Interviewer: The target is a PqqD family protein from Pseudomonadota: MSFDRIRRAFADGRLTANPLDDGSGVVLDTAGERLLTMNATGMALVQAIEAGTTDEAALTEVLTSRFEVDQERALADLRQFVERLVEALN

The starting binder is an antibody Fv, numbered sequentially along each chain: VH: QVQLVQSGAEVKKPGSSVKVSCKASGYSISDDDTHWVRQAPGQGLEWIGYIDARIGMIEYNQNFKDKATITADESTNTAYMELSSLRSEDTAFYFCARGHLSKGYWGQGTTVTVSS VL: DIQLTQSPSSLSASVGDRVTMSCKSSQSLYSSDKGKELLAWYQQKPGKAPKLLIYWADKLQSGVPSRFSGSGSGTDFTLTISSLQPEDIATYYCHQSYSVQTFGGGTKLEIK

Predicted complex (target, then binder):
Amino acid sequence: MSFDRIRRAFADGRLTANPLDDGSGVVLDTAGERLLTMNATGMALVQAIEAGTTDEAALTEVLTSRFEVDQERALADLRQFVERLVEALN
Amino acid sequence: QVQLVQSGAEVKKPGSSVKVSCKASGYSISDDDTHWVRQAPGQGLEWIGYIDARIGMIEYNQNFKDKATITADESTNTAYMELSSLRSEDTAFYFCARGHLSKGYWGQGTTVTVSS
Amino acid sequence: DIQLTQSPSSLSASVGDRVTMSCKSSQSLYSSDKGKELLAWYQQKPGKAPKLLIYWADKLQSGVPSRFSGSGSGTDFTLTISSLQPEDIATYYCHQSYSVQTFGGGTKLEIK
Repeated sequence: MSFDRIRRAFADGRLTANPLDDGSGVVLDTAGERLLTMNATGMALVQAIEAGTTDEAALTEVLTSRFEVDQERALADLRQFVERLVEALN
Repeated sequence: QVQLVQSGAEVKKPGSSVKVSCKASGYSISDDDTHWVRQAPGQGLEWIGYIDARIGMIEYNQNFKDKATITADESTNTAYMELSSLRSEDTAFYFCARGHLSKGYWGQGTTVTVSS
Repeated sequence: DIQLTQSPSSLSASVGDRVTMSCKSSQSLYSSDKGKELLAWYQQKPGKAPKLLIYWADKLQSGVPSRFSGSGSGTDFTLTISSLQPEDIATYYCHQSYSVQTFGGGTKLEIK
């Protein structure tokens, strides 16, 4: 599944995350030389995936518990995030 | 109905900057990426980068990371691309487009001419 | 980066002809996550934005005439116009969204 592909990429060091003081951050693809910037919402998902959370419902809850977003919007944000990170690994 | 309307043509001197706007209607720019594409006169198409305004995700083509700055303003439903340190080779048509390009919604294009 | 090589660079044909043009990718464009070939075809007329014709290699965009079709997989893709019309004079570009987005160099189509 796409979540496991992303988790393994962080575990293998293919992707590395560099958080900034304001909760935003940068994800670097060390093999593909790609760099993605993202806000605190995106970085919260990265940190949860690095910590081992790969379940869609659990990741959606990370967003709804930390930010003022409802479940429908959080799920949409998560799905766009996953799509962009999978594309970055290609 | 979906529409992207870009700001008008610009004539700029070398060393200056330009900011091109792309106003979306018929959808929220938070619901889909905005991409920027350039085409020098008589040349092919070149992808510049995108912004996902909802999560603030931005990626640039490496050739443009020191040239272009992509932003979005959700309150006006408008995406922006700023080009810095303009040179004559930056003379081109610049397009914005909705989503990954398979959705087929493009702005009308903005001509940027860099001339002394 | 993924290179897309289009051939021929220019092509001249008569109204009613079947026209084909090629796009070859330096690597596979198949996405296992989407189950799709992430290749698109665009038509561009002078002074206009590109117009999407085909996405996912073989899916016809809404409002595009059925004489246009796409085929191929992996690294080799073809755009076909089954019966060329005068309004089909344009440059045609392939595009990939598998990785860092790139366009082919284009095929310029003219009518004799």

How does it sit?

Designer: Every structure and outcome here is a computed prediction, not a measurement. Heavy-chain CDR-H2 lies between a target strand and helix, with Met57 against the target's Leu36, Met38, Phe81 and Arg84. The light chain reaches target Arg5, Arg34, Glu83 and Asn90.

Interviewer: Light-chain Tyr98 rests against target Asn90, hydrogen-bonding through its backbone. Would Tyr98Arg lose grip?

Designer: No, the predicted grip stays about the same. Arginine hydrogen-bonds to Asn90's backbone, so the ring seems dispensable.

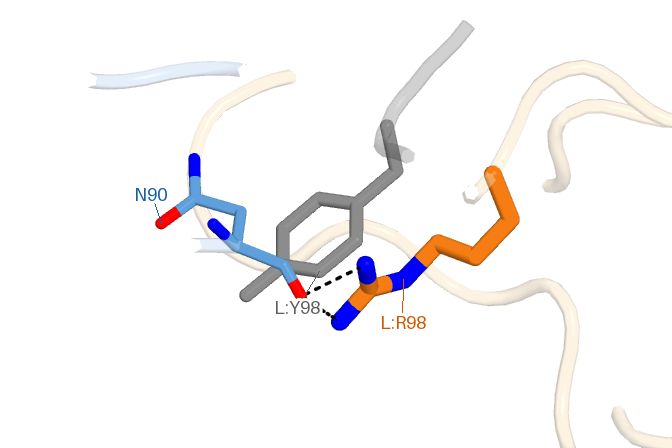
Light-chain Tyr98Arg beside target Asn90, with the old side chain gray, the new one orange and the target blue. Throughout, dashed lines are the polar contacts of just the one model drawn; the text goes by what most predictions agree on, which may be fewer bonds.

Interviewer: Heavy-chain Asp32 grazes target Gln80, and light-chain Asp33 pairs with target Arg5. Would heavy-chain Asp32Leu with light-chain Asp33Pro and Tyr98Leu tighten or loosen the grip?

Designer: Loosen it, the model predicts. Leu32 and Pro33 make no lasting contact, and Leu98 only skims target Arg34 and Asn90. No single mutation can be blamed.

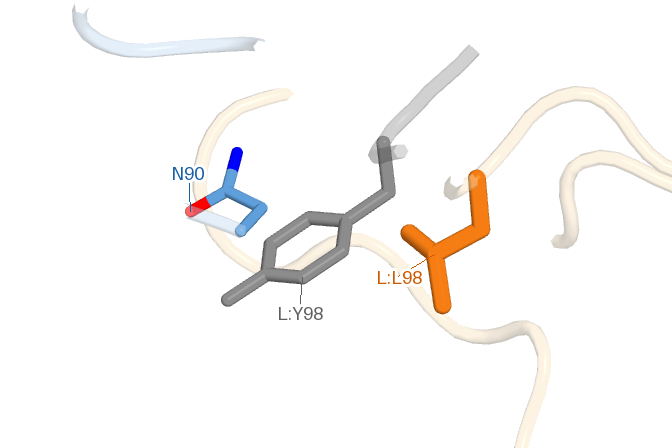
Light-chain Tyr98Leu beside target Asn90.

Interviewer: Does light-chain Tyr98Ser, replacing the ring against target Asn90, improve binding, or is it a liability?

Designer: Neither; it's predicted to be neutral. Serine lets go of the target, suggesting this contact contributes little.

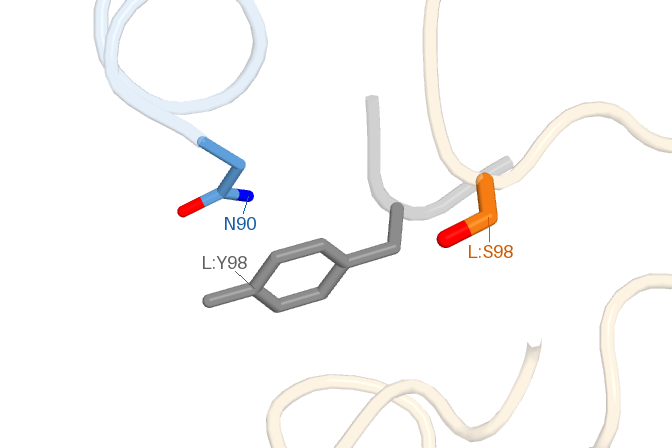
Light-chain Tyr98Ser beside target Asn90.

Interviewer: Heavy-chain Ser102, in CDR-H3, has no regular target contact. Is Ser102Ala tolerated without loss of affinity?

Designer: Yes, predicted affinity is about unchanged. Alanine also stays clear, so the hydroxyl appears unnecessary.

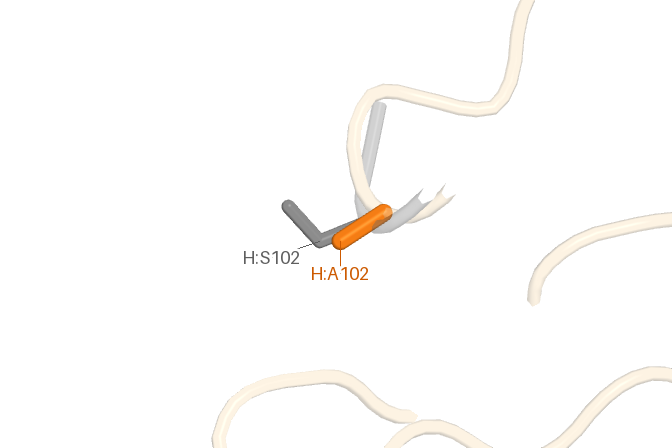
Heavy-chain Ser102Ala, with no target residue close enough to draw.

Interviewer: Light-chain Ser99, in CDR-L3, hydrogen-bonds to target Arg34 and Asn90. Does Ser99Gly leave binding intact?

Designer: Yes, and predicted binding improves greatly, making this the best design so far. Glycine merely brushes Arg34, while heavy-chain Asp52 gains a hydrogen bond to target Gln80 and a salt bridge to Arg84. Those also appeared in earlier rounds without benefit, so contacts don't fully explain the gain.

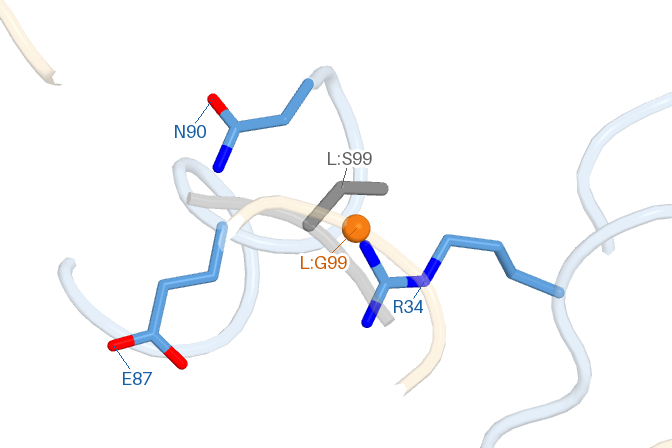
Light-chain Ser99Gly near target Arg34, Glu87 and Asn90.

Interviewer: Alongside heavy-chain Asp52's new bonds, Ile58 bonds backbone to backbone with target Thr37, and Glu59 pairs with target Arg34. What would you expect from Asp52Glu, Ile58Leu and Glu59Lys together?

Designer: Much weaker predicted binding, with the antibody repositioned. Leu58 keeps the backbone bond, but Glu52 loses the salt bridge and Lys59 puts positive charge beside Arg34. Spoiling both charge pairs plausibly hurts, though neither is isolated.

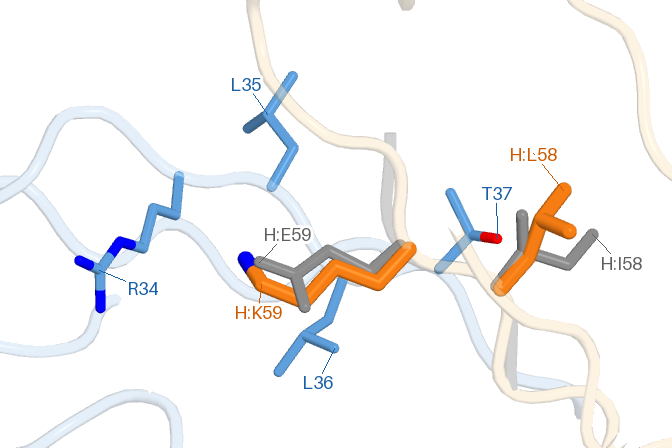
Heavy-chain Glu59Lys and Ile58Leu beside target Arg34, Leu35, Leu36 and Thr37.

Interviewer: Would heavy-chain Ile58Ser alone, at that backbone bond to target Thr37, lose grip?

Designer: Yes, the predicted grip loosens. The bond survives, but heavy-chain Tyr60 loses its backbone bond and packing with target Leu35. Isoleucine favors extended backbones and may keep this stretch aligned with the target's strand.

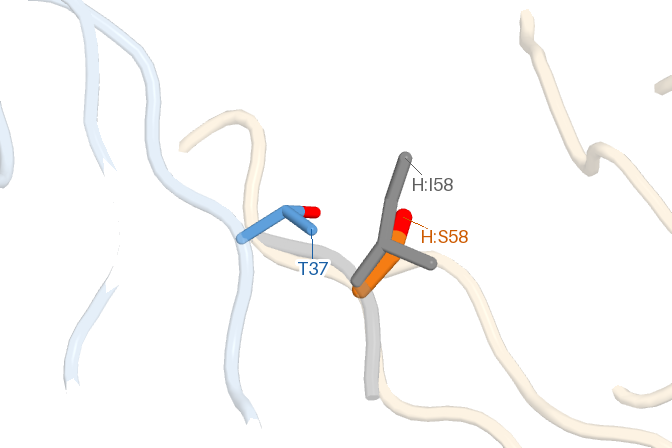
Heavy-chain Ile58Ser beside target Thr37.

Interviewer: Heavy-chain Lys103 has no lasting hold on the target. Would Lys103Phe tighten or loosen the grip?

Designer: Tighten it, by prediction, giving a new best design so far. Phenylalanine also stays off the target, but heavy-chain His100 gains hydrogen bonds to target Arg84 and Glu87. The effect is probably indirect, through CDR-H3's shape.

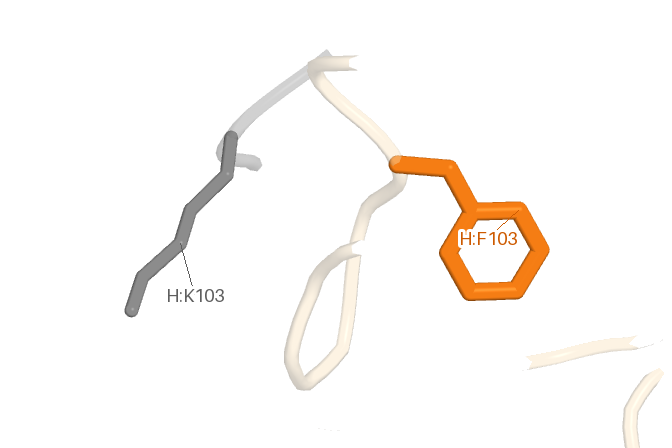
Heavy-chain Lys103Phe, with the old binder laid onto the new pose and no target residue close enough to draw.

Interviewer: Heavy-chain Met57 now nestles against target Leu36, Phe81 and Arg84. Is Met57Phe an improvement or a liability?

Designer: Neither, in the prediction, so methionine stays. The ring also reaches target Met38 and Leu85, but methionine apparently fills this largely hydrophobic patch well enough.

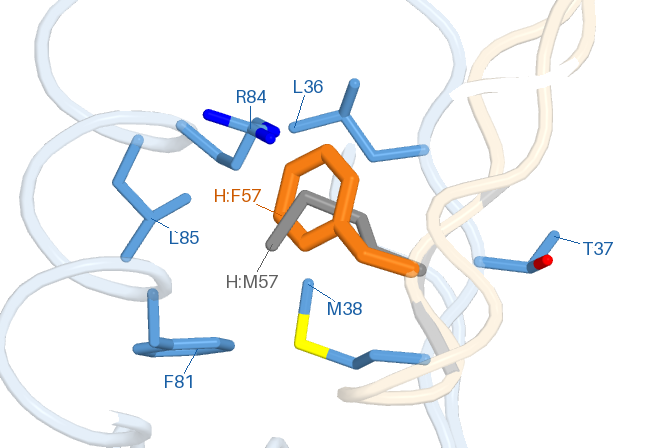
Heavy-chain Met57Phe among target Leu36, Thr37, Met38, Phe81, Arg84 and Leu85.

Interviewer: Heavy-chain His100 holds target Arg84 and Glu87; light-chain Gly99 brushes target Arg34, and Val100 leans on target Glu33 and Arg34. Is heavy-chain His100Lys with light-chain Gly99Phe and Val100Lys tolerated?

Designer: No, predicted affinity falls sharply. The heavy-chain lysine trades hydrogen bonds for like charge near Arg84. Both new light-chain residues press against Arg34, and heavy-chain Tyr60 leaves target Leu35. Repulsion and crowding could both contribute.

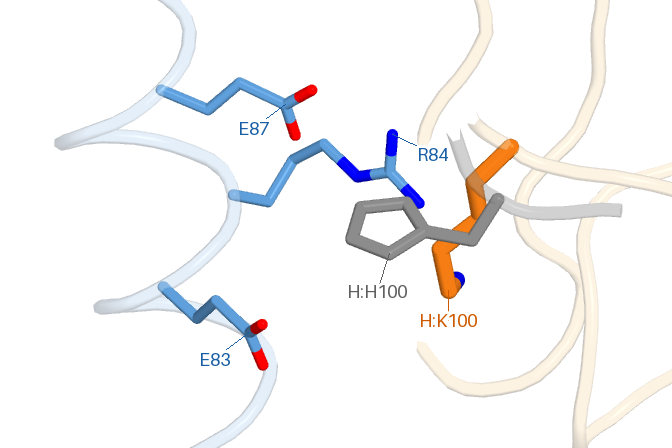
Heavy-chain His100Lys near target Glu83, Arg84 and Glu87.

Interviewer: Does light-chain Val100Asn, against target Glu33 and Arg34, leave binding intact?

Designer: No, it impairs predicted binding. Asparagine hydrogen-bonds to Arg34, but heavy-chain Tyr60 and Lys65 lose target Leu35. Valine's compact, nonpolar shape may seat the antibody better along the strand.

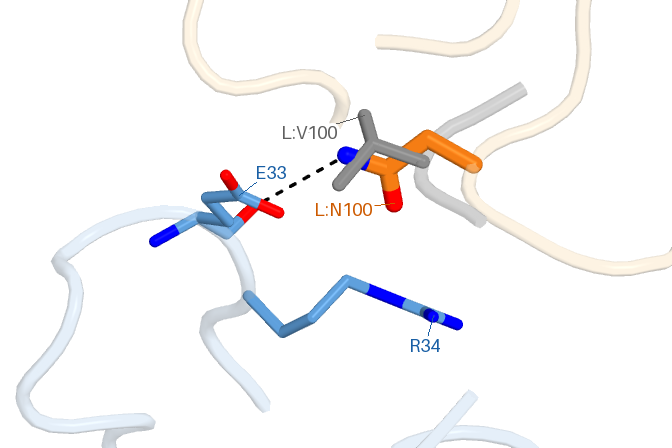
Light-chain Val100Asn beside target Glu33 and Arg34.

Interviewer: Heavy-chain Asp33 pairs with target Arg84, Met57 occupies the hydrophobic patch, and light-chain Gly99 skims target Arg34. What would heavy-chain Asp33Leu and Met57Phe with light-chain Gly99Ser do?

Designer: Strengthen predicted binding, so all three enter the best design so far. Leu33 gives up the salt bridge, Phe57 extends to target Met38 and Leu85, and Ser99 regains its bonds to Arg34 and Asn90. Met57Phe alone was neutral, and the credit can't be assigned.

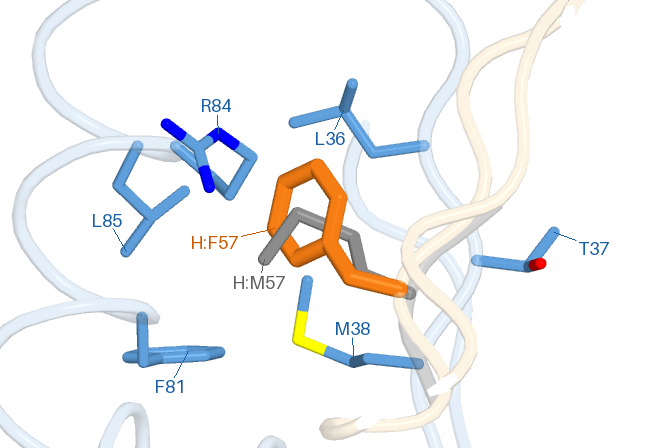
Heavy-chain Met57Phe among target Leu36, Thr37, Met38, Phe81, Arg84 and Leu85.

Interviewer: With light-chain Ser99 bonded to target Arg34 and Asn90 again, would Ser99Phe lose grip?

Designer: Yes, the modelled grip loosens. The ring lies against Arg34, and light-chain Val100 loses target Glu33. Glycine did well without serine's hydrogen bonds, so bulk is the likelier problem.

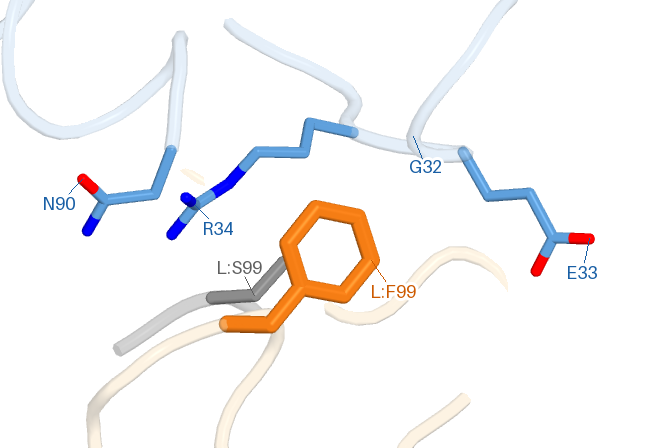
Light-chain Ser99Phe near target Gly32, Glu33, Arg34 and Asn90.

Interviewer: Heavy-chain Leu33 grazes target Arg84, heavy-chain Arg54 sits near the like-charged target Arg73, and light-chain Tyr98 meets target Asn90. Would Leu33Met, Arg54Gly and Tyr98Trp together tighten or loosen the grip?

Designer: Loosen it greatly, the model predicts. Met33 rests against Arg84, Gly54 removes the repulsion and Trp98 keeps tyrosine's contacts, so the contacts offer little explanation. Glycine might make CDR-H2 too flexible, but it isn't tested alone.

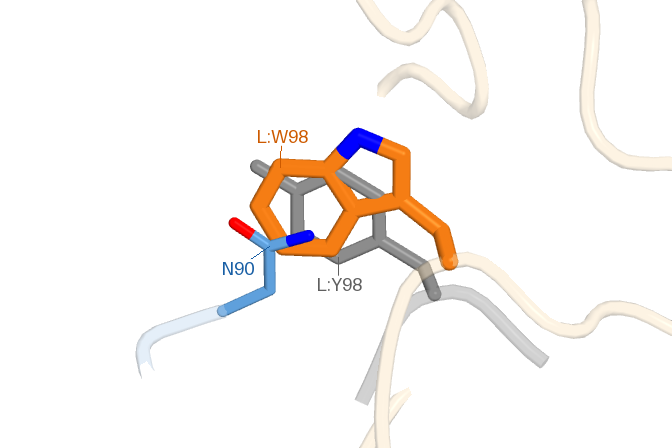
Light-chain Tyr98Trp beside target Asn90.

Interviewer: Heavy-chain Phe57 spans the hydrophobic patch. Does Phe57Leu help or hurt?

Designer: Neither; predicted binding is similar, and phenylalanine stays. Leucine keeps target Leu36, Phe81 and Arg84 but misses Met38 and Leu85, suggesting that extra reach is optional.

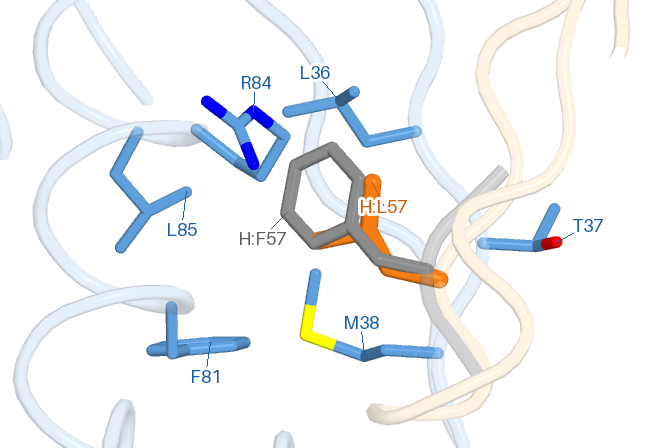
Heavy-chain Phe57Leu among target Leu36, Thr37, Met38, Phe81, Arg84 and Leu85.

Interviewer: Heavy-chain Asp52 holds target Gln80 and Arg84, while light-chain Asp33 and Tyr98 hold target Arg5 and Asn90. Is heavy-chain Asp52Glu with light-chain Asp33Glu and Tyr98Leu tolerated?

Designer: No, much of the predicted affinity is lost. All three replacements make only glancing contact, and both salt bridges vanish. Glutamate keeps the charge but may be too long, though the mutations can't be separated.

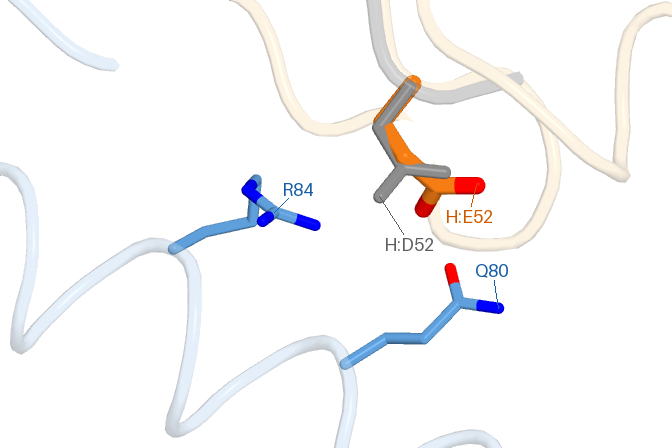
Heavy-chain Asp52Glu near target Gln80 and Arg84.

Interviewer: Does heavy-chain Asp52Leu, replacing that partner of target Gln80 and Arg84, leave binding intact?

Designer: No, predicted binding weakens. Leucine touches both residues but can form neither the hydrogen bond nor the salt bridge, which suggests that filling the space isn't enough.

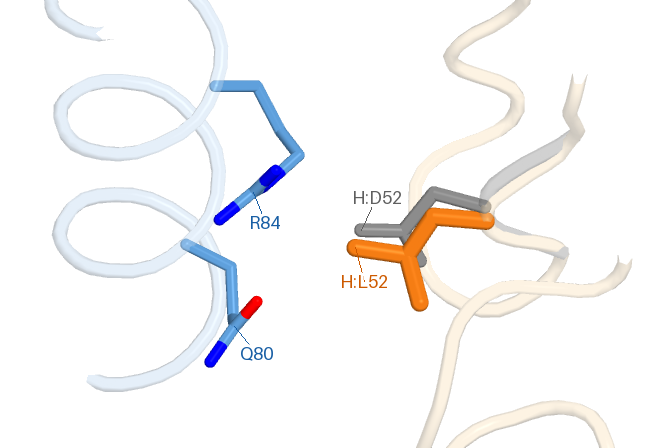
Heavy-chain Asp52Leu near target Gln80 and Arg84.

Interviewer: Which design comes out best?

Designer: The one from round twelve: VH: QVQLVQSGAEVKKPGSSVKVSCKASGYSISDDLTHWVRQAPGQGLEWIGYIDARIGFIEYNQNFKDKATITADESTNTAYMELSSLRSEDTAFYFCARGHLSFGYWGQGTTVTVSS VL: DIQLTQSPSSLSASVGDRVTMSCKSSQSLYSSDKGKELLAWYQQKPGKAPKLLIYWADKLQSGVPSRFSGSGSGTDFTLTISSLQPEDIATYYCHQSYSVQTFGGGTKLEIK

It carries heavy-chain Asp33Leu, Met57Phe and Lys103Phe, with the light chain back at its starting sequence. It is predicted to bind far better than the start, with a confidently modelled interface.

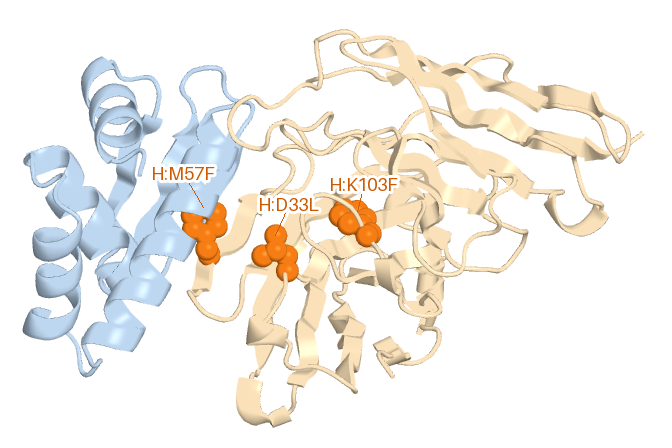
The whole final complex, with the target pale blue, the binder pale orange and side chains that differ from the start as orange spheres.

Interviewer: What does this target want from a binder?

Designer: The predictions favor a heavy chain that holds both its helix and its strand. At the helix, that means a short acid, Asp52, for target Gln80 and Arg84, and His100 for target Arg84 and Glu87, apparently helped by Phe103. Between helix and strand, heavy-chain position 57 accepts methionine, leucine or phenylalanine. Along the strand, heavy-chain Ile58 and Tyr60 pair with the target's backbone, and Glu59 meets target Arg34.

In the light chain, the predictions favor glycine or serine at 99 and valine at 100, while 98 is more forgiving. They disfavor bulk at light-chain 99, asparagine at light-chain 100, serine at heavy-chain 58 and leucine at heavy-chain 52. On evidence from combined mutations only, they also argue against lengthening the aspartates in salt bridges or placing lysine beside target Arg34 or Arg84.